Minibinder mutations against a lactadherin-like protein from Scleractinia

Target, the lactadherin-like protein or one domain of it: TNISGILAGDWDFSARNARLYQEDNFIRRRIGGWCAQHQDSNQWLQVDLGKIKFVTAVATQGRDKFFEHVKSYELAFSKDGHRWNHYKENGRTRILQGNCDNFTPVVNRLIRPIQARFVRFYPRTYNNICMRVEIYGCSRQKGYEKRKHQFLCMDCYRKRR

Starting minibinder: LPLRVRLPGGRISAFSLAALRIYYAVLTQKIAKDRNGARRDYEQRARAAVEAFAREHGLDLTN

The two are predicted to dock like this:
């Protein structure tokens, strides 16, 4: 048995584990989620979508198998990774309601599509800063901008979750 | 041959015996480090579920 050695080793809390529904791998010391090194308001999780997309919603989840989660957060968006615009509603930065437990995903739909390649989550209240995330939206698609079902282009959205 | 354990919130998680033993040890560490206890209610309930599972299946959660 090698439990003591595994517990003593370095665990991977990095952002690469932050996909929605990512599970722990205890043998490889990887957690299900990203956890910040510090518990303060200067932490963020950044997602690169690979190209500019219209973002319509995000989802968050806490850490797998441990009660560690972000309760509220702000979003910021960027096309180039250098110039950042916080997500606002009615002229004010919106504080989005996040998670109340570690396992239930919470989806927040934006009131309008936002063009961005990069998305940042800025935790504001939390029971330890840990999260799993997903970004929903669409590539630039002909026709979608004129639909009466405004802002429902959900490329990453799962039908049941 | 994964061990399927029902955790708090009704979630079923699959473990090898080695992974289950490690999870139990981590839960115990987190519970011990949180002197408030209230922040670790989930972990306390998860540990209890793992212990009950081990008793039911005749498993040793230690080395």
């Amino acid at each position: 048995t090698n439990i003591s050695g595994i517990l003593a080793g370095d665990w991977d809390f990095s952002a690469r584990n932050a996909r929605l529904y990512q599970e722990d791998n205890f043998i490889r010391r990887r957690i299900g989620g990203w956890c910040a090194q510090h518990q303060d308001s200067n932490q963020w999780l950044q997602v690169d979508l690979g190209k500019i997309k219209f973002v319509t919603a995000v989802a968050t989840q806490g850490r797998d198998k441990f009660f560690e989660h972000v309760k509220s957060y702000e979003l910021a968006f960027s096309k180039d990774g250098h110039r950042w615009n916080h997500y606002k509603e009615n002229g004010r930065t919106r504080i989005l309601q996040g998670n109340c437990d570690n396992f239930t995903p919470v989806v927040n739909r934006l009131i309008r599509p936002i063009q961005a390649r990069f998305v940042r989550f800025y935790p504001r209240t939390y029971n330890n800063i840990c999260m799993r995330v997903e970004i929903y939206g669409c590539s630039r698609q002909k026709g979608y901008e004129k639909r009466k079902h405004q802002f429902l282009c959900m490329d990453c959205y799962r039908k049941r979750r | 041959l994964p061990l399927r354990v029902r955790l708090p919130g009704g979630r079923i998680s699959a473990f090898s015996l080695a992974a289950l033993r490690i999870y139990y040890a981590v839960l115990t560490q987190k519970i011990a480090k949180d002197r408030n206890g209230a922040r670790r209610d989930y972990e306390q309930r998860a540990r209890a579920a793992v212990e009950a599972f081990a008793r039911e299946h005749g498993l040793d959660l230690t080395n």

All structures and binding outcomes here were computed, not measured in an assay.

The first mutant combined S to I at position 13 with Y to F at position 42. Binder S13, on the second strand, had grazed target K65, while Y42, on the second helix, had packed against target K65, F66, F67, N102 and F103. After these mutations, predicted affinity was lower. I13 packed on K65, but F42 kept only F67, and binder L7 lost K65. The missing hydroxyl may have mattered, though neither mutation was tested alone.

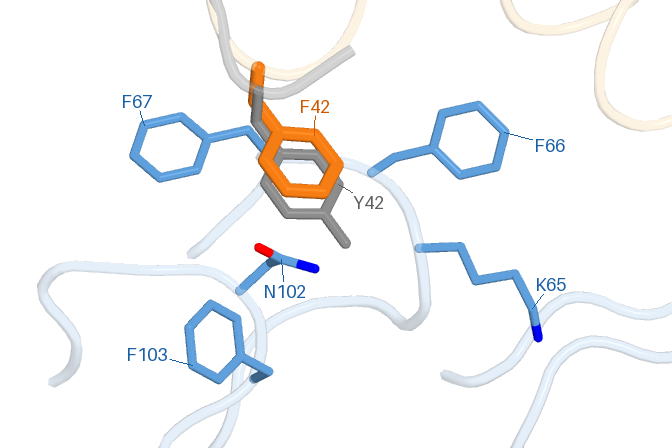
Y to F at position 42 near target K65, F66, F67, N102 and F103, with the old side chain gray, the new orange and the target blue. The close-ups each come from a single predicted structure, whose polar contacts are dashed; the discussion ignores those that don't recur across predictions.

The next mutant changed A to M at position 18 and A to E at position 19, in the first helix. A18 had brushed target I27, and A19 had rested on target F26. Predicted association was favored over the starting design, and this became the working design. M18 reached target I6 and I27, while E19 added I27 to F26. Longer side chains probably covered more nonpolar surface, but the credit could not be divided.

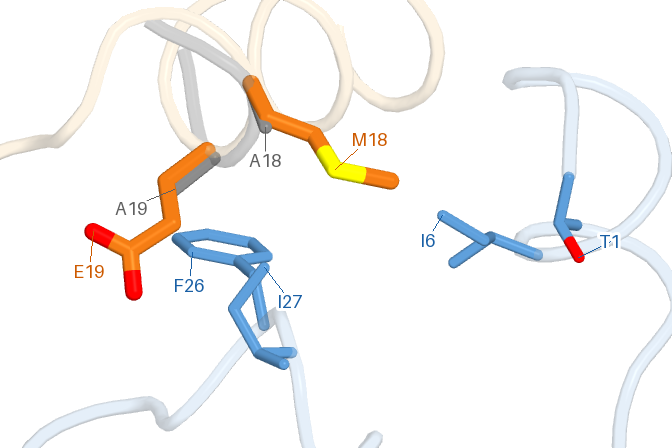
A to M at position 18 and A to E at position 19, with target T1, I6, F26 and I27.

L to F at position 27 replaced a first-helix leucine lying against target F66. The predicted outcome was a large loss of affinity. No reliable binding pose emerged, perhaps because the rigid ring did not fit.

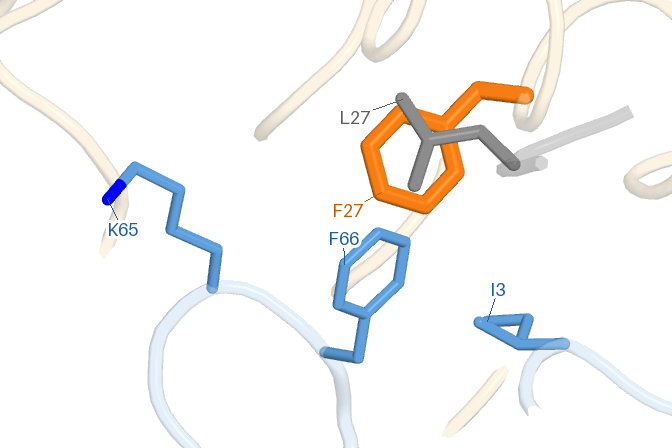
L to F at position 27, with target I3, K65 and F66.

V to I at position 26 altered the neighboring residue, which also touched target F66. It seemed to enhance predicted affinity and joined the working design. Binder I26 contacted target L7, W11, F26 and F66, suggesting that one extra carbon filled space between these hydrophobic side chains.

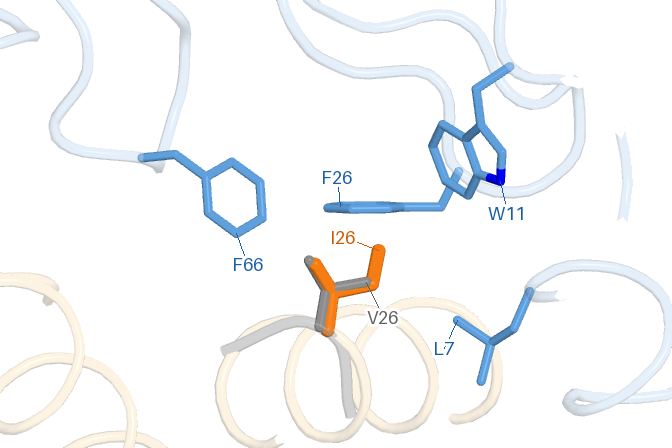
V to I at position 26, with target L7, W11, F26 and F66.

R to Y at position 35 changed a binder loop residue with no steady target contact. It appeared highly detrimental to predicted binding. Y35 made no lasting contact either, while binder R39 lost its hydrogen bond to target N128 and binder Y42 left target N102. The loop may help position the second helix.

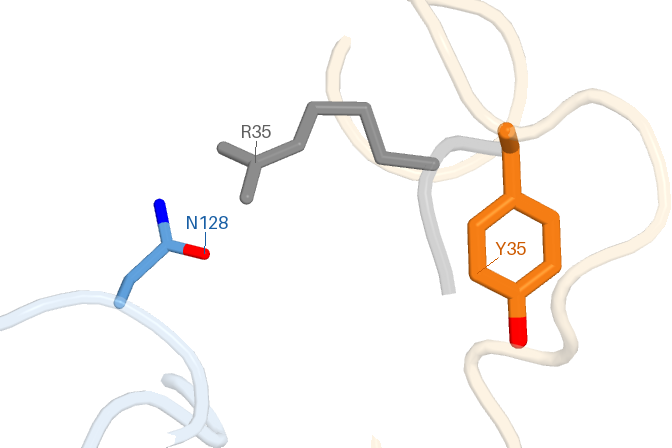
R to Y at position 35, with target N128.

Y to R at position 42 replaced the ring spanning target K65, F66, F67, N102 and F103. The prediction classed it as strongly affinity-reducing. Like phenylalanine earlier, arginine kept only F67, and binder E19, I22 and R39 also lost contacts. This site seemed to need tyrosine's ring and hydroxyl together.

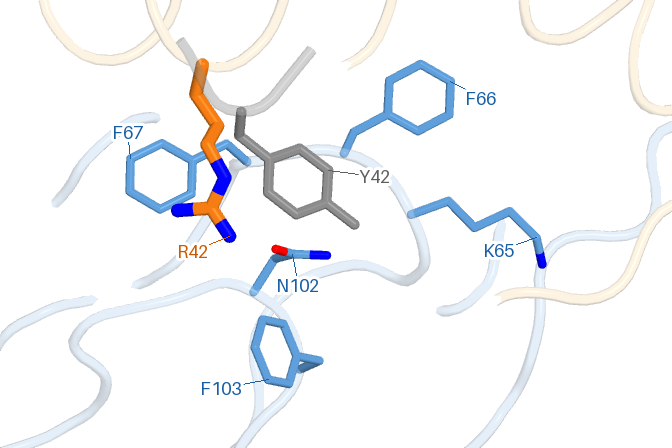
Y to R at position 42, with target K65, F66, F67, N102 and F103.

I to E at position 22 changed a first-helix residue nestled against target I3, I6, W11 and F26. Afterward, predicted affinity was much lower. E22 formed a salt bridge with target R29 but kept only F26 of its old partners, and nearby binder residues lost packing. The bridge probably could not repay the cost of putting a charge in a hydrophobic patch.

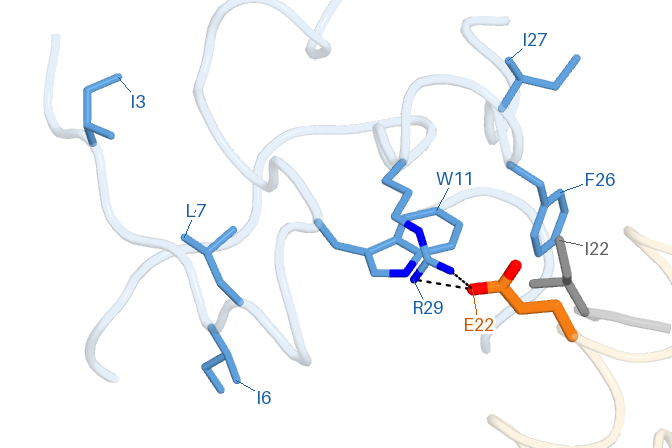
I to E at position 22, with target I3, I6, W11, F26 and R29.

Another mutant paired F to I at position 15 with R to Y at position 39. F15, on the second strand, had packed on target F26 and K65, and R39, on the second helix, had hydrogen-bonded to target N128. Modelled association was disfavored relative to the working design. I15 lost K65, while Y39 bonded to both N128 and target E68. Lost packing or lost positive charge could have been responsible.

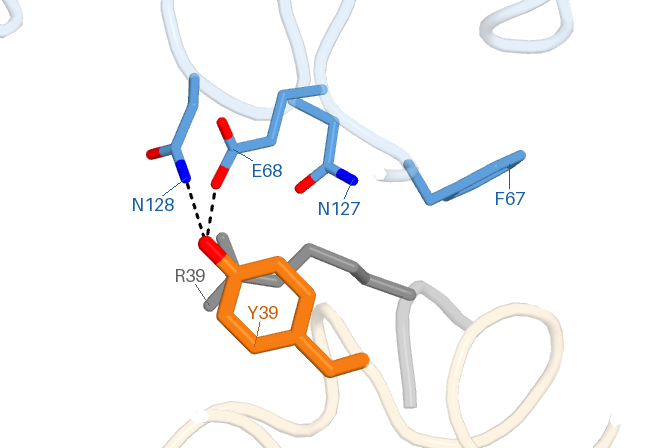
R to Y at position 39, with target F67, E68, N127 and N128.

Y to R at position 23 came with R to Q at position 39. Y23, in the first helix, had packed on target F26, K65 and F66 and hydrogen-bonded to the K65 backbone, while R39 had bonded to target N128. A large loss of affinity was predicted. The binder had no dependable pose. Removing the well-connected tyrosine was a plausible cause, though not isolated here.

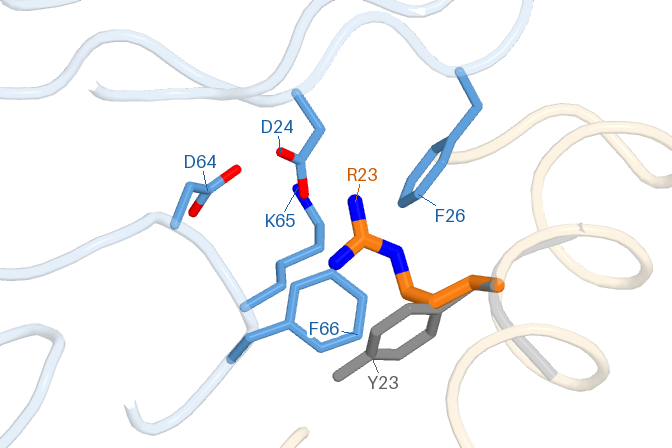
Y to R at position 23, overlaid on the earlier pose, with target F26, K65 and F66.

I to R at position 22 replaced the isoleucine against target I3, I6, W11 and F26. It seemed to diminish predicted affinity sharply. R22 packed only on F26 and bonded to its backbone, while binder R21, Y42 and E43 lost contacts. With both charges faring badly, this patch apparently needed a nonpolar partner.

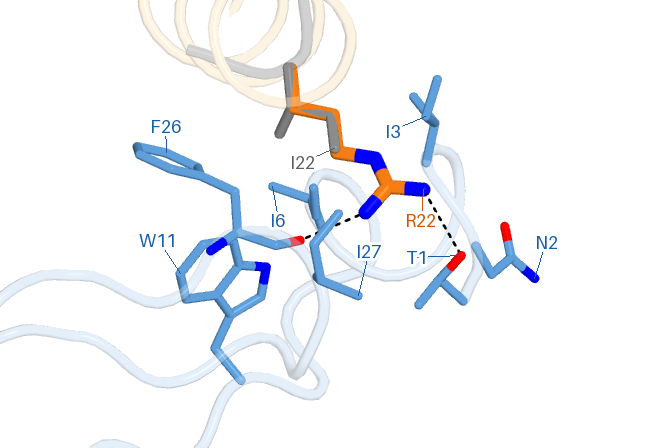
I to R at position 22, with target I3, I6, W11 and F26.

N to I at position 36 changed a loop residue that made no consistent target contact. It appeared very harmful to predicted binding. The pose became uncertain, which contacts did not explain. Asparagine can stabilize turns and helix starts, a role that branched isoleucine fills poorly.

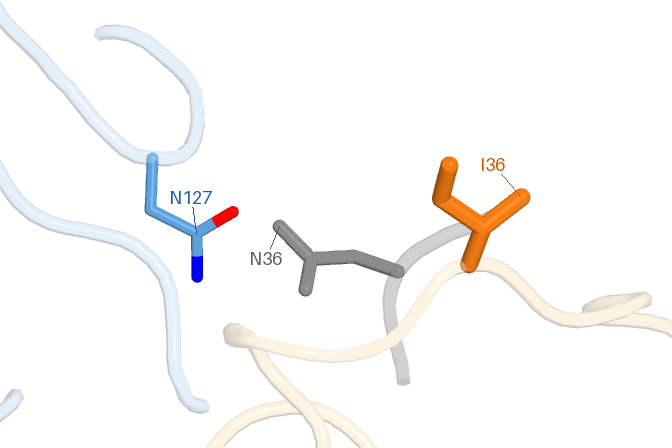
N to I at position 36, overlaid on the earlier pose, with target N127.

L to A at position 7 shortened a first-strand residue that packed on target K65. The mutant was classed as strongly affinity-reducing in the model. No trustworthy pose remained. Alanine was probably too short to meet the lysine's carbon chain or to support the binder's own packing.

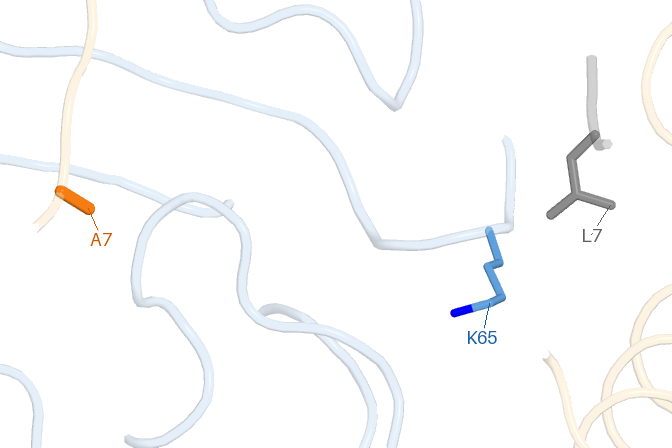
L to A at position 7, overlaid on the earlier pose, with target K65.

Y to M at position 23 replaced the tyrosine that touched target F26, K65 and F66 and bonded to the K65 backbone. After this mutation, computed affinity was far lower. M23 kept both phenylalanines but lost K65 and the hydrogen bond, and other binder contacts loosened. Hydrophobic bulk alone seemed unable to replace a ring with a well-placed hydroxyl.

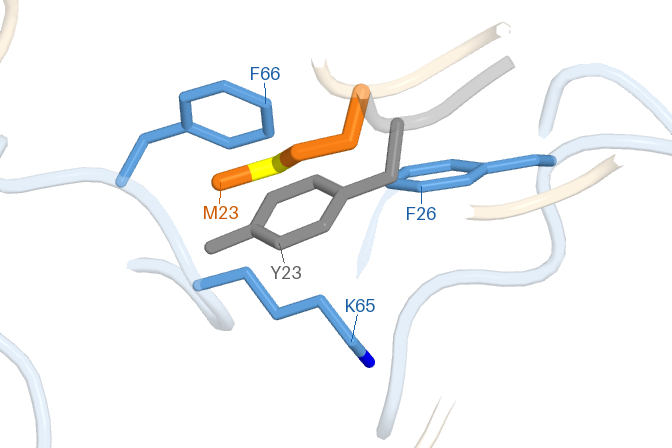
Y to M at position 23, with target F26, K65 and F66.

M to K at position 18 changed a residue then touching target T1 and I27. Predicted association was on par with the working design, which kept methionine. K18 still packed on I27 and bonded to the T1 backbone, so its long chain probably made an even substitute.

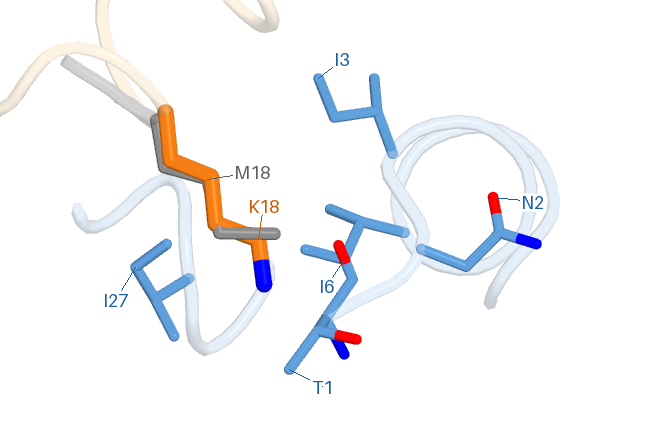
M to K at position 18, with target T1 and I27.

K to R at position 30 altered a first-helix lysine that packed on target F66 and formed a salt bridge with target E68, near the like-charged target R63. The predicted outcome was a gain of affinity, and the working design took the mutation. R30 kept the same partners. Binder A38 gained target F67 and binder R39 gained E68, while binder L27, Y42 and E43 each lost a contact. Arginine's broad, flat tip may have suited F66 and E68, but the contacts did not settle the reason.

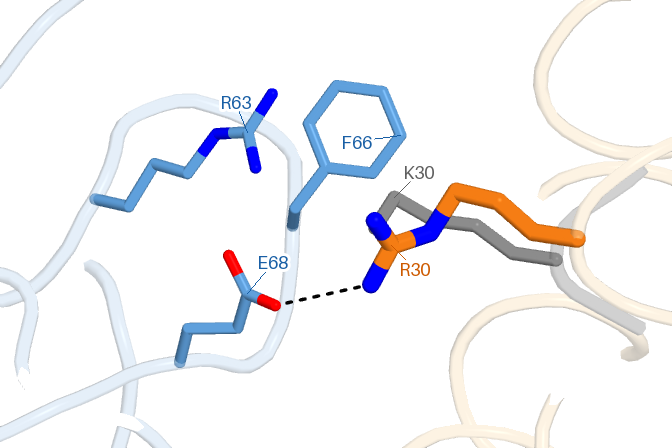
K to R at position 30, with target R63, F66 and E68.

A to D at position 38 changed a second-helix residue resting on target F67. It seemed to leave predicted affinity intact and was not kept. D38 still touched F67, perhaps with its charge facing solvent.

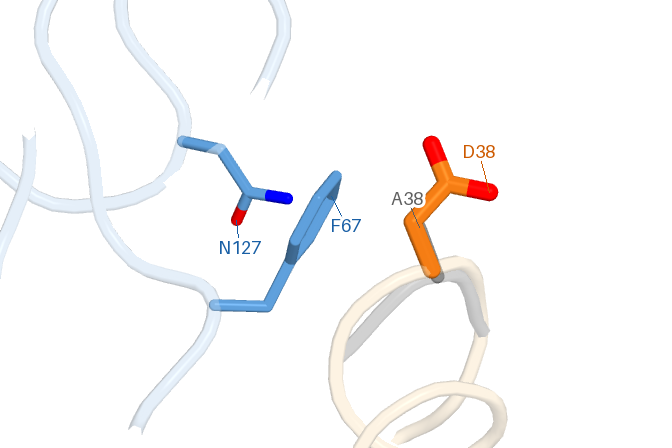
A to D at position 38, with target F67 and N127.

R to E at position 11 reversed the charge of a second-strand residue packed on target F103. It appeared severely detrimental to modelled binding. No convincing pose was found. Arginine can lie favorably against an aromatic face, which the shorter, negative glutamate probably could not do.

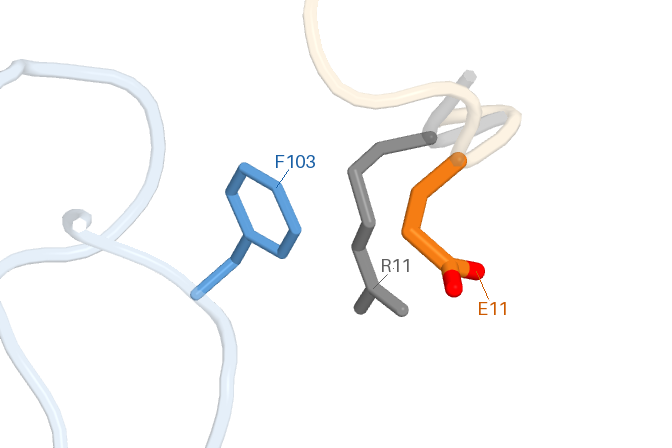
R to E at position 11, overlaid on the earlier pose, with target F103.

L to F at position 7 enlarged the residue against target K65. The prediction classed it as affinity-reducing. F7 made no steady target contact. Since alanine had also fared poorly, leucine's size and shape seemed to matter.

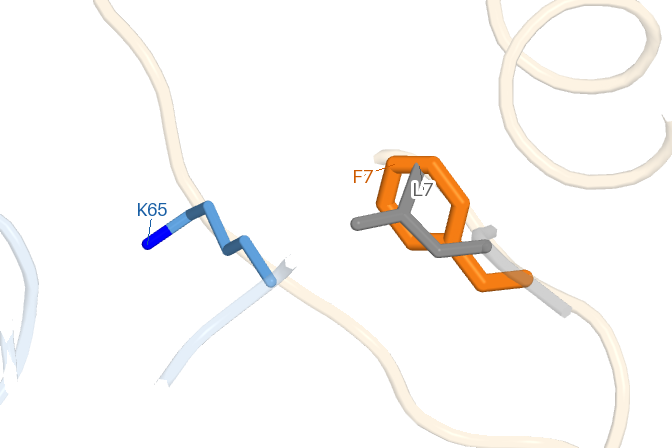
L to F at position 7, with target K65.

M to T at position 18 replaced a side chain now lying on target N2 and I3. After the mutation, predicted affinity was about the same, and methionine stayed. T18 touched target T1 instead. Shifting partners and varied accepted residues suggested a permissive edge position.

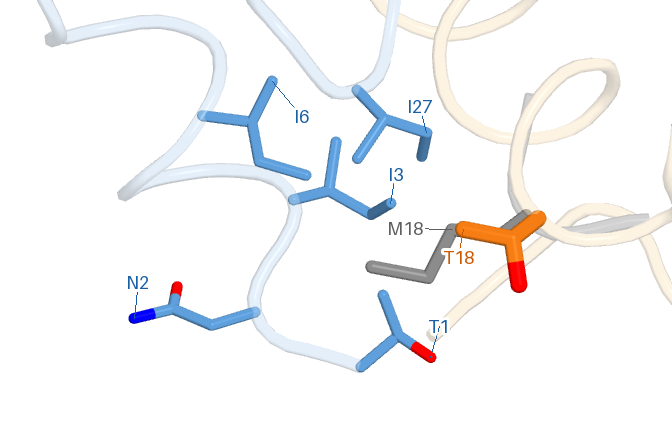
M to T at position 18, with target T1, N2 and I3.

The best design carried M18, E19, I26 and R30. Its modelled interface was confident, and it was predicted to bind far better than the start.

Final minibinder: LPLRVRLPGGRISAFSLMELRIYYAILTQRIAKDRNGARRDYEQRARAAVEAFAREHGLDLTN

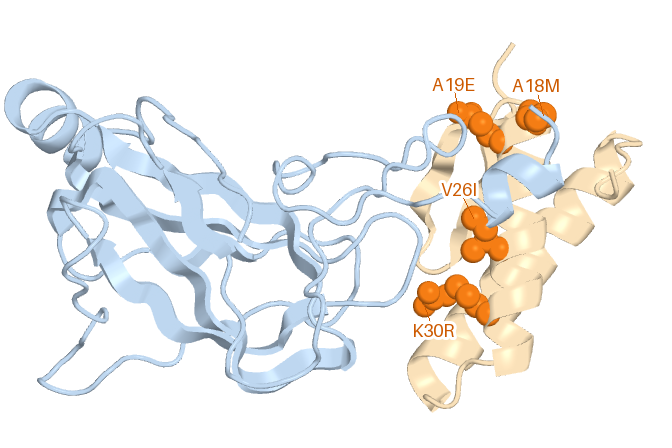
The final complex, with the target pale blue, the binder pale orange and the mutated side chains as orange spheres.

Overall, the predictions favored nonpolar cover for target I3, I6, L7, W11, F26 and F66, with isoleucine at binder positions 22 and 26. They favored tyrosines at binder positions 23 and 42 around target K65 to F67, leucine at binder position 7 against target K65, and arginines at binder positions 11 and 30 against target F103 and E68, respectively. Binder F15 and R39 were retained, though never mutated alone, while positions 18 and 38 tolerated polar residues. The predictions disfavored either charge at binder position 22, a negative charge at 11, phenylalanine at 7 or 27, alanine at 7, replacing either tyrosine, and bulky hydrophobic substitutions at loop positions 35 and 36.